Designing a minibinder against a Coat F domain protein

The target is a Coat F domain-containing protein from Bacillaceae.

Target sequence: MLDVLQKIIDAACFSINLYQSLCGKMNDEKRKRQLQLFLEHGQKQYQSFQYLHFLINGTYYEHQPRPIVHDSTNDLIDTALFNEVRKTNWSYELFTNFTGTKKQIMKQALKHSLQCAAALLEMVEEVKLEQIRSAHETHG

Starting binder sequence: VPEFESDEDVKAFLRFLKNRLEENPPSEDELLKLIYFFTTVVTEFFRGFSPTTYRYLIAIYRNVAKRLRKLDDD

Modelled complex:
Amino acid sequence: MLDVLQKIIDAACFSINLYQSLCGKMNDEKRKRQLQLFLEHGQKQYQSFQYLHFLINGTYYEHQPRPIVHDSTNDLIDTALFNEVRKTNWSYELFTNFTGTKKQIMKQALKHSLQCAAALLEMVEEVKLEQIRSAHETHG
Amino acid sequence: VPEFESDEDVKAFLRFLKNRLEENPPSEDELLKLIYFFTTVVTEFFRGFSPTTYRYLIAIYRNVAKRLRKLDDD
């Protein structure tokens, strides 16, 4: 249970870094604002998970930084999507094992991960549709 | 987790689940359980999905998020 909480803290920190990088690369103002909201919500979630870690273990988790080595916007979107998918699974696992306030924190985490994943899936779909359109314009 | 062999199999499964969610609204626990299973499908097969399959995933995720918000004391 504590090991899953540590994994979700690492993933939350990685999501924050991914959304910061995507905001810097995104040209669409609507998508920039959406990513900024995900970043802000992700920071609050990170704080809530560290609060839970402190309640359970008496310490904050000293997470390992995970560098972002890819510069492609499409690779960053894919990476962020898989990170949110993993956070969804870990949030559900903790949700089923927790009670009371801890359970409600994990329920909110699950809902936020679902919202982020849905938006990232839209971005993946947009990229795929644009690739299909570009292929037809170039090659028929 | 169901065993899938193609994007068409995943699409048919997701269409079925989308229709089930719309026809017979599940409880909060059933919604969260369904998301756990969908997340497993995404983890296993994601790079092979067509845009249409992504549309079904998006629709399901939005439906569940909307219903969870609704059940959250409204």

The structures and the effects of all mutations described here are computed predictions, not measurements.

The first trial makes T39K, L57I and Y61V in the binder. Thr39, on helix 2, sits against target Val85 and Thr88. On helix 3, Leu57 touches target Leu121, and Tyr61 covers Leu114, Ala117 and Ala118. (The binder ends at residue 74, so all higher numbers belong to the target.) The variant ranks worse, and the starting design remains the parent. No reliable binding mode emerges. A long, charged lysine may fit poorly where a small threonine lay, but any of the three mutations could be responsible.

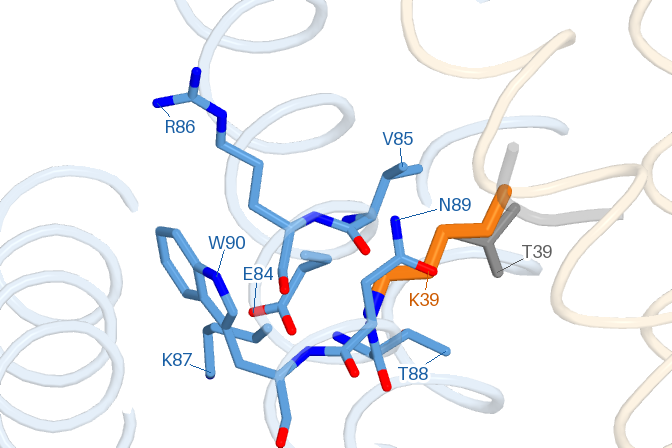
T39K near target Val85, Thr88 and Asn89, with the variant laid onto the parent's pose, the old side chain gray, the new one orange and the target's residues blue. Only one of the repeated predictions is pictured each time, with dashes for its possible hydrogen bonds; some don't hold up in repeat predictions, and the text doesn't count them.

The second trial pairs I35F with R62K. Ile35, on helix 2, touches only target Leu114, while Arg62, on helix 3, forms a salt bridge with Glu122. The variant outperforms the parent in silico and takes its place. Phe35 keeps Leu114 and also reaches Thr88, Leu110 and Ser113, and Lys62 preserves the salt bridge. The ring probably fills space that isoleucine left open, although the two mutations are not tested separately.

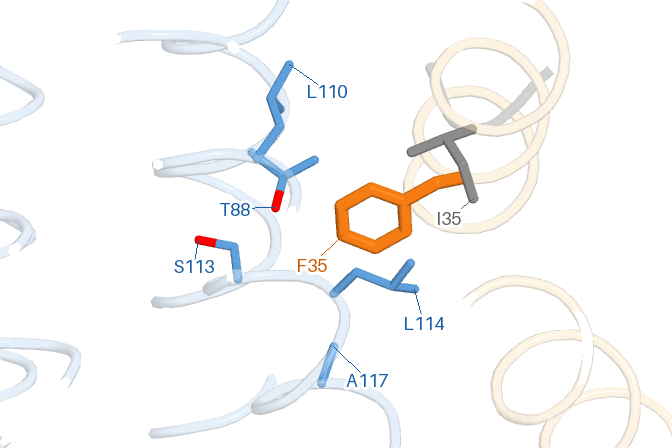
I35F among target Thr88, Leu110, Ser113, Leu114 and Ala117.

Next come F35R and P51F. Phe35 occupies the patch around target Leu114, and Pro51, on helix 3, only grazes Lys128 and Ile132. The modelled interface deteriorates sharply, so both mutations are dropped. The binder no longer settles into a dependable pose. Placing a charged arginine against leucines is the likelier cause, though the bulkier residue at 51 may contribute.

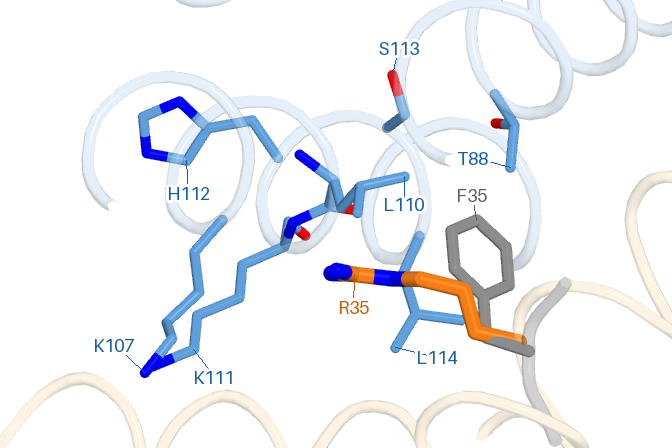
F35R near target Thr88, Leu110 and Leu114, with the variant laid onto the parent's pose.

Trial 4 shortens two side chains on helix 3 with I58V and Y61V. Ile58 lies against target Leu121, Glu122 and Glu125, and Tyr61 spans Leu114, Ala117, Ala118 and Leu121. This pair ranks better and is carried forward. Val58 retains Leu121 and Glu125, and Val61 retains Ala118 and Leu121. Meanwhile Phe35 picks up Ala117 and Tyr54 hydrogen-bonds to the backbone of Leu121, although Arg55 loses its salt bridge to Glu125. Smaller side chains may let the helices nest more closely. Y61V is evidently tolerated here, which shifts suspicion for the first trial toward T39K or L57I.

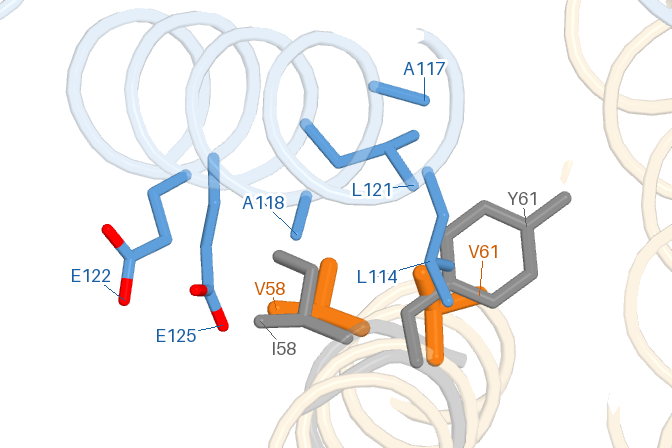
Y61V and I58V facing target Leu114, Ala118, Leu121 and Glu125.

Trial 5 introduces V42F and R69Y. Val42, on helix 2, rests on target Leu81 and Val85, and Arg69, on helix 3, hydrogen-bonds to Gln115. The variant underperforms badly in silico, and the parent stands. With no convincing pose to inspect, the cause is uncertain: the ring at 42 may be too large for its site, or tyrosine may be unable to replace the arginine's polar contact.

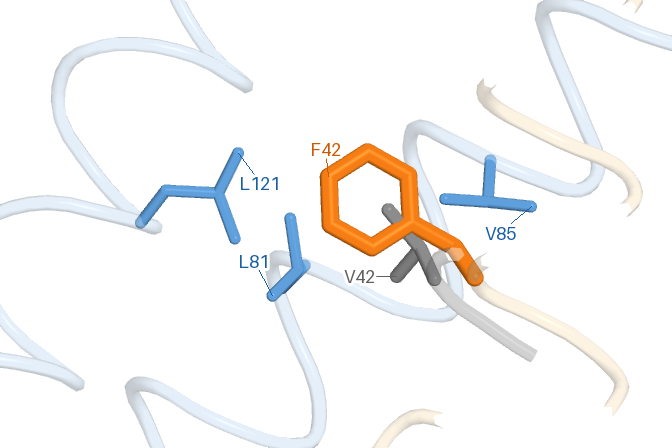
V42F beside target Leu81, Val85 and Leu121.

Y36Q, F49I and R55K make up trial 6. Tyr36, on helix 2, lies against target Asn89 and Tyr92. The loop residue Phe49 just brushes Lys128, and Arg55, on helix 3, has only glancing contact with Glu125 and Leu129. The combination ranks worse and is set aside. Gln36 hydrogen-bonds to Asn89 and still meets Tyr92, while the other two positions stay marginal. Plausibly the new hydrogen bond does not make up for losing an aromatic ring against Tyr92.

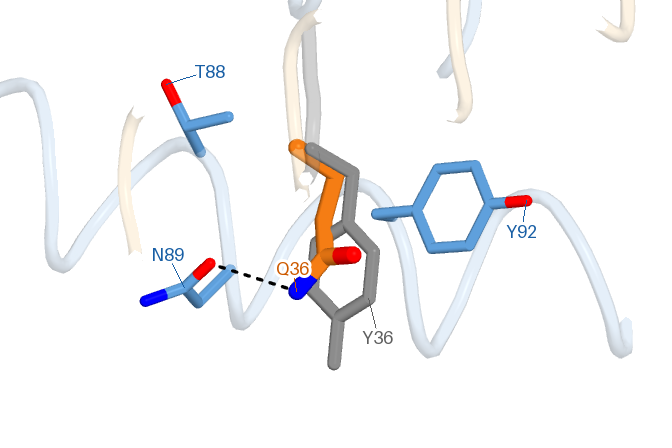
Y36Q with target Thr88, Asn89 and Tyr92.

Trial 7 combines F46Y, V64I and D74Q. Phe46, late in helix 2, contacts target Asp78, Leu81 and Phe82. Val64, on helix 3, scarcely reaches Leu114, and the terminal Asp74 has no stable partner. The modelled interface improves, making this the new parent. Ile64 now packs against Leu114, Tyr46 keeps only Phe82, and Gln74 remains free. The extra carbon at 64 may close a small gap, but several contacts are lost too, including Tyr54's hydrogen bond, so the explanation is tentative.

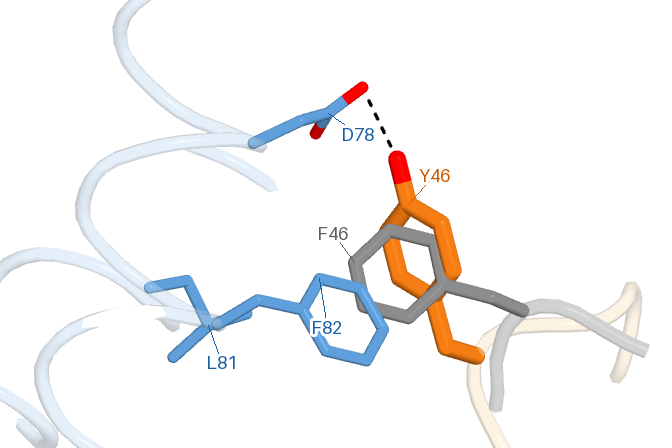
F46Y next to target Asp78, Leu81 and Phe82.

In trial 8 the mutations are F38K and K62D. Phe38, on helix 2, packs against target Leu121, and Lys62 is paired with Glu122. The result ranks far worse, and neither is kept. Lys38 finds no lasting contact, and Asp62 puts a negative charge next to the glutamate. Both look costly, since one removes hydrophobic packing and the other turns an attraction into a likely repulsion.

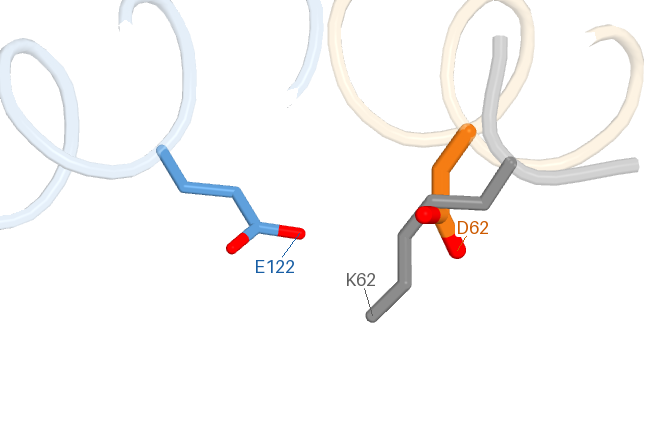
K62D opposite target Glu122.

Trial 9 brings K33E, Y54F and L68V. Lys33, on helix 2, leans on target Tyr92. On helix 3, Tyr54 lies over Leu121, Val124 and Lys128, and Leu68 makes only slight contact with Lys111 and Leu114. The variant outperforms the parent in silico, and all three are retained. Glu33 still touches Tyr92, Phe54 adds Glu125 to the old contacts, and Val68 sits properly against Lys111 and Leu114. Binder Asp29 also gains a salt bridge to Lys107. The hydroxyl at 54 appears dispensable, and a more acidic helix 2 may suit the target's nearby lysines, though the credit cannot be divided.

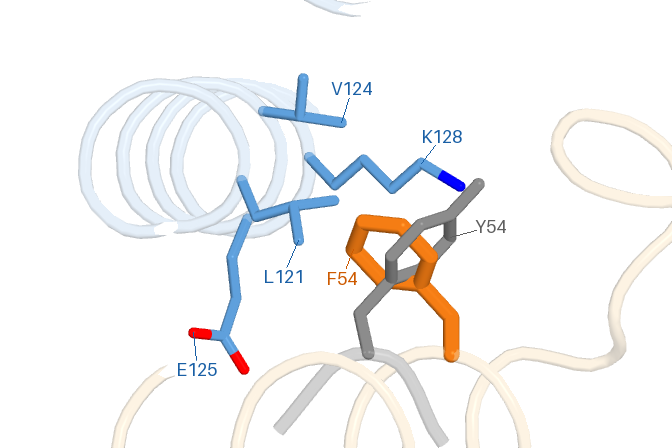
Y54F over target Leu121, Val124, Glu125 and Lys128.

Trial 10 stays on helix 2 with L32F, E33R and Y36E. Leu32 packs against target Lys107, Leu110 and Lys111, Glu33 against Tyr92, and Tyr36 against Asn89 and Tyr92. There is a large deterioration in the modelled interface, and the parent is unchanged. Phe32 extends to Tyr92 and Phe95, but Arg33 hardly meets Tyr92 and Glu36 loses Asn89. The salt bridges from binder Glu28 to Lys111 and from Asp29 to Lys107 also disappear. Broader packing at 32 apparently cannot offset these losses, and its bulk may even cause some of them.

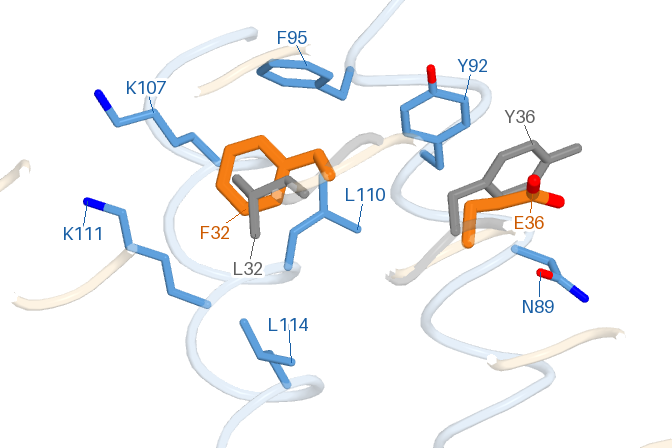
L32F and Y36E with target Asn89, Tyr92, Phe95, Lys107, Leu110 and Lys111.

Trial 11 enlarges two helix 2 residues through Y36W and V42I. Tyr36 contacts target Asn89 and Tyr92, and Val42 contacts Val85. The pair underperforms in silico and is not adopted. Trp36 hydrogen-bonds to Asn89 and touches Tyr92 and Leu114, while Ile42 meets Leu121 instead of Val85. Phe35 leaves Thr88 for Gln115 and Ala118, and Leu32 loses Leu110. The added bulk seems to push helix 2 out of its earlier seating.

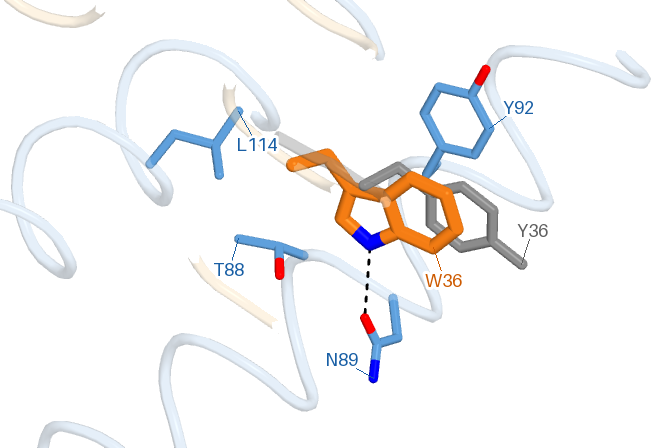
Y36W among target Thr88, Asn89, Tyr92 and Leu114.

D29M, F35I and A65N follow in trial 12. Asp29, on helix 2, is paired with target Lys107, and Phe35 contacts Thr88, Ser113, Leu114 and Ala117. Ala65, on helix 3, sits against Leu114 with a backbone hydrogen bond to Gln115. The variant ranks much worse and is discarded. Met29 trades the salt bridge for contact with Phe95, Ile35 reaches only Leu114, and Asn65 touches Leu114 and Gln115 without the hydrogen bond. This mirrors the second trial and supports a role for the ring at 35, although each mutation gives something up.

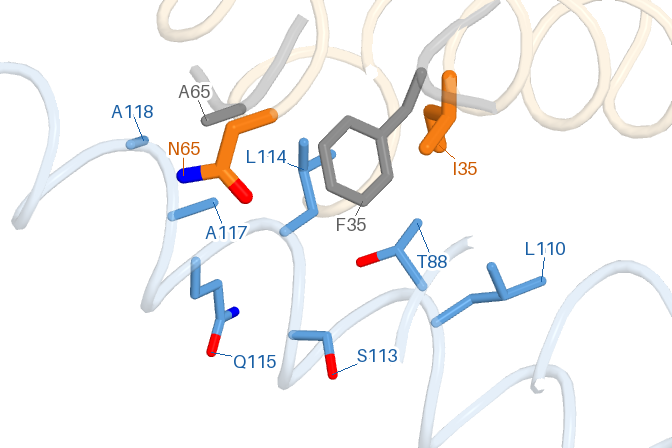
F35I and A65N around target Thr88, Ser113, Leu114, Gln115 and Ala117.

Trial 13 alters helix 3 with R55Y and V68H. Arg55 only skims target Glu125, whereas Val68 is packed against Lys111 and Leu114. The modelled interface deteriorates markedly, so the parent stays. Tyr55 packs against Glu125 and Leu129, His68 keeps both of the valine's partners, and binder Arg47 loses its salt bridge to Asp78. These contacts do not readily explain so large a drop. Histidine may be too polar beside Leu114, or the positive charge near Glu125 may be missed.

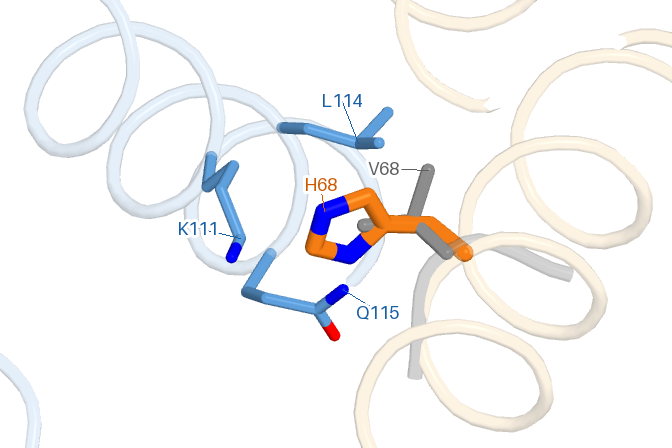
V68H beside target Lys111, Leu114 and Gln115.

Trial 14 makes E28R, D29N and F35I, all on helix 2. Glu28 forms salt bridges with target Lys107 and Lys111, Asp29 with Lys107, and Phe35 fills the site between Thr88 and Leu114. The variant underperforms by a wide margin in silico and goes no further. The binder shifts on the target: Arg28 and Asn29 have no settled partners, Ile35 touches only Leu110, and Leu32 moves over to Tyr92. Swapping an acidic pair for a net positive charge beside two lysines probably loosens this end, compounding the loss of the ring.

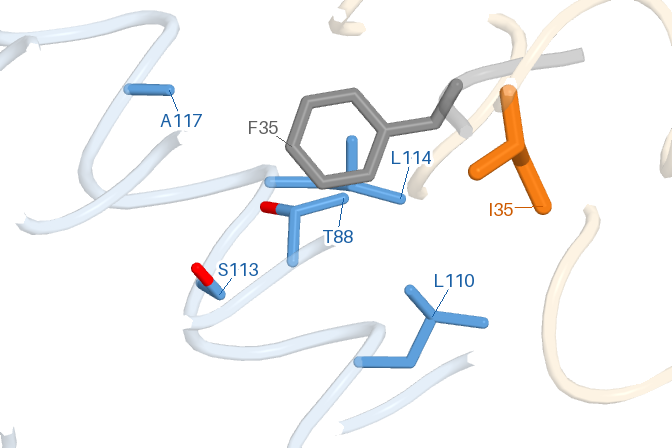
F35I with target Thr88, Leu110, Ser113, Leu114 and Ala117.

For trial 15 the set is E28G, F35Y and L57M. Glu28 holds the two target lysines, Phe35 lies against Leu114 and its neighbours, and Leu57 touches Leu121. It ranks far below the parent, which is retained. The binder again shifts, with Gly28 and Met57 out of steady contact. Tyr35 hydrogen-bonds to the backbone of Leu114 and Gln115 but gives up Thr88, Ser113 and Ala117. The hydroxyl may draw the ring out of its site, while glycine removes salt bridges and could weaken the helix.

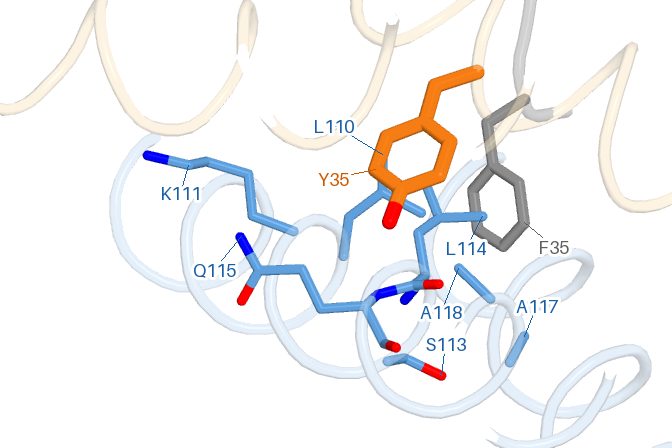
F35Y near target Ser113, Leu114, Gln115 and Ala117.

Trial 16 tests D29Q, F35A and R55P. Asp29 pairs with target Lys107, Phe35 packs from Thr88 across to Ala117, and Arg55 lightly touches Glu125. The modelled interface deteriorates severely, and none of the three is kept. Gln29 merely brushes Tyr92 and Phe95, Ala35 retains only Leu114, and Pro55 remains peripheral. Glu28 also loses Lys111. Alanine presumably leaves a cavity where the ring was, and proline may disturb helix 3.

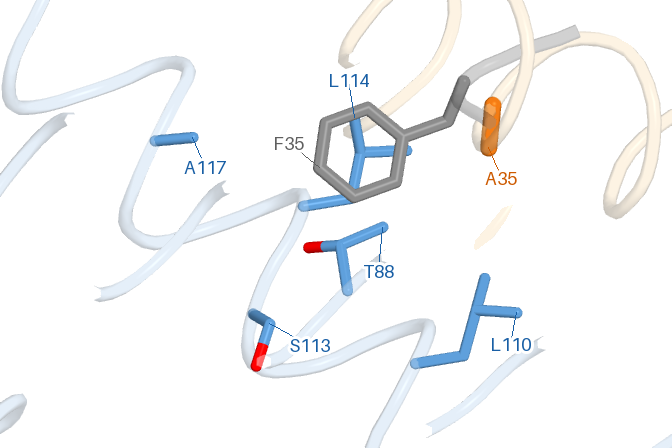
F35A facing target Thr88, Leu110, Ser113, Leu114 and Ala117.

Trial 17 combines T40N, V42I and F49M. On helix 2, Val42 touches target Val85 and Thr40 has no consistent contact, and neither does Phe49 in the loop. The variant ranks better and becomes the parent. Ile42 keeps Val85 and adds Phe82, Asn40 just reaches Asn89, and Met49 stays unengaged. The gain comes despite the loss of Arg47's salt bridge to Asp78. Modest extra packing at 42 is the most visible explanation, and it suggests that tryptophan was the trouble in trial 11.

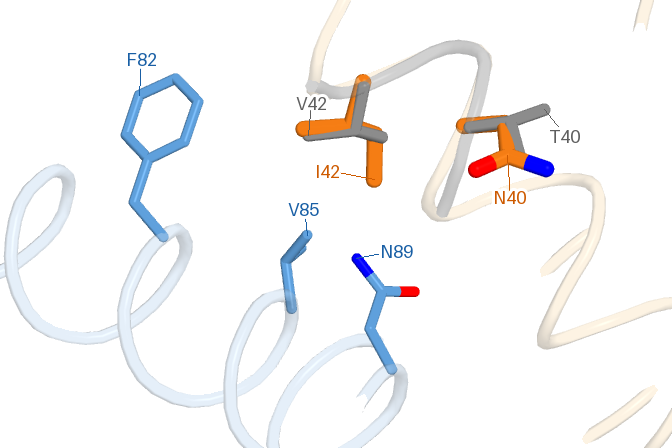
V42I and T40N with target Phe82, Val85 and Asn89.

Trial 18 pairs R15E with Y36W. Arg15, on helix 1, makes no steady contact with the target, and Tyr36 lies against Asn89 and Tyr92. The variant underperforms in silico, leaving the parent in place. Glu15 is equally detached, while Trp36 hydrogen-bonds to Asn89 and touches Thr88, Tyr92 and Leu114. As in trial 11, Phe35 moves toward Gln115 and Ala118, and Leu32 and Glu33 lose Leu110 and Tyr92, respectively. The repetition suggests that tryptophan gains its contacts at its neighbours' expense.

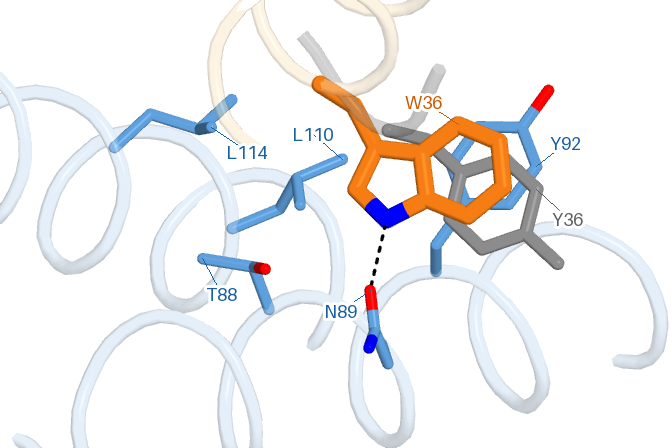
Y36W with target Thr88, Asn89, Tyr92, Leu110 and Leu114.

The best design overall is the one from trial 17, which ranks far better than the start and has a confidently predicted interface. It carries K33E, I35F, T40N, V42I, F46Y, F49M, Y54F, I58V, Y61V, R62K, V64I, L68V and D74Q.

Final binder sequence: VPEFESDEDVKAFLRFLKNRLEENPPSEDELLELFYFFTNVITEFYRGMSPTTFRYLVAIVKNIAKRVRKLDDQ

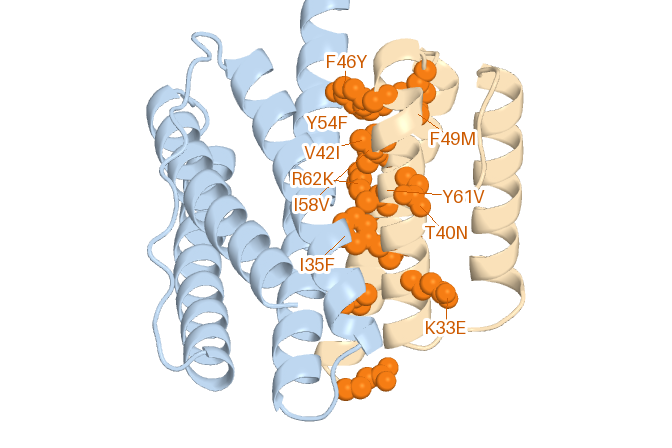
The whole final complex, with the target pale blue, the binder pale orange and the side chains that differ from the start as orange spheres.

For this target, the predictions favor two helices presenting a closely fitted hydrophobic face with complementary charges at its edges, though every trial changes several residues and single assignments remain inferences. On binder helix 2, they favor phenylalanine at 35 against target Thr88, Ser113, Leu114 and Ala117, flanked by Leu32 and by Tyr36 against Asn89 and Tyr92. Further along, Thr39, Ile42 and Tyr46 cover the stretch around target Phe82 and Val85. On helix 3, Phe54, Leu57, Val58 and Val61 surround target Leu121, while the compact Ile64, Ala65 and Val68 meet Leu114.

At the edges, the predictions favor acids at binder positions 28, 29 and 72 facing target Lys107 and Lys111, a basic residue at 62 facing Glu122, and Arg69 beside Gln115. They disfavor variants that put charge at 35, 38 or 39, remove or reverse the edge charges, replace Phe35 or Tyr36, or bring rings into positions 32, 42 or 68. A side chain that touches more of the target seems to help only if its neighbours can stay seated.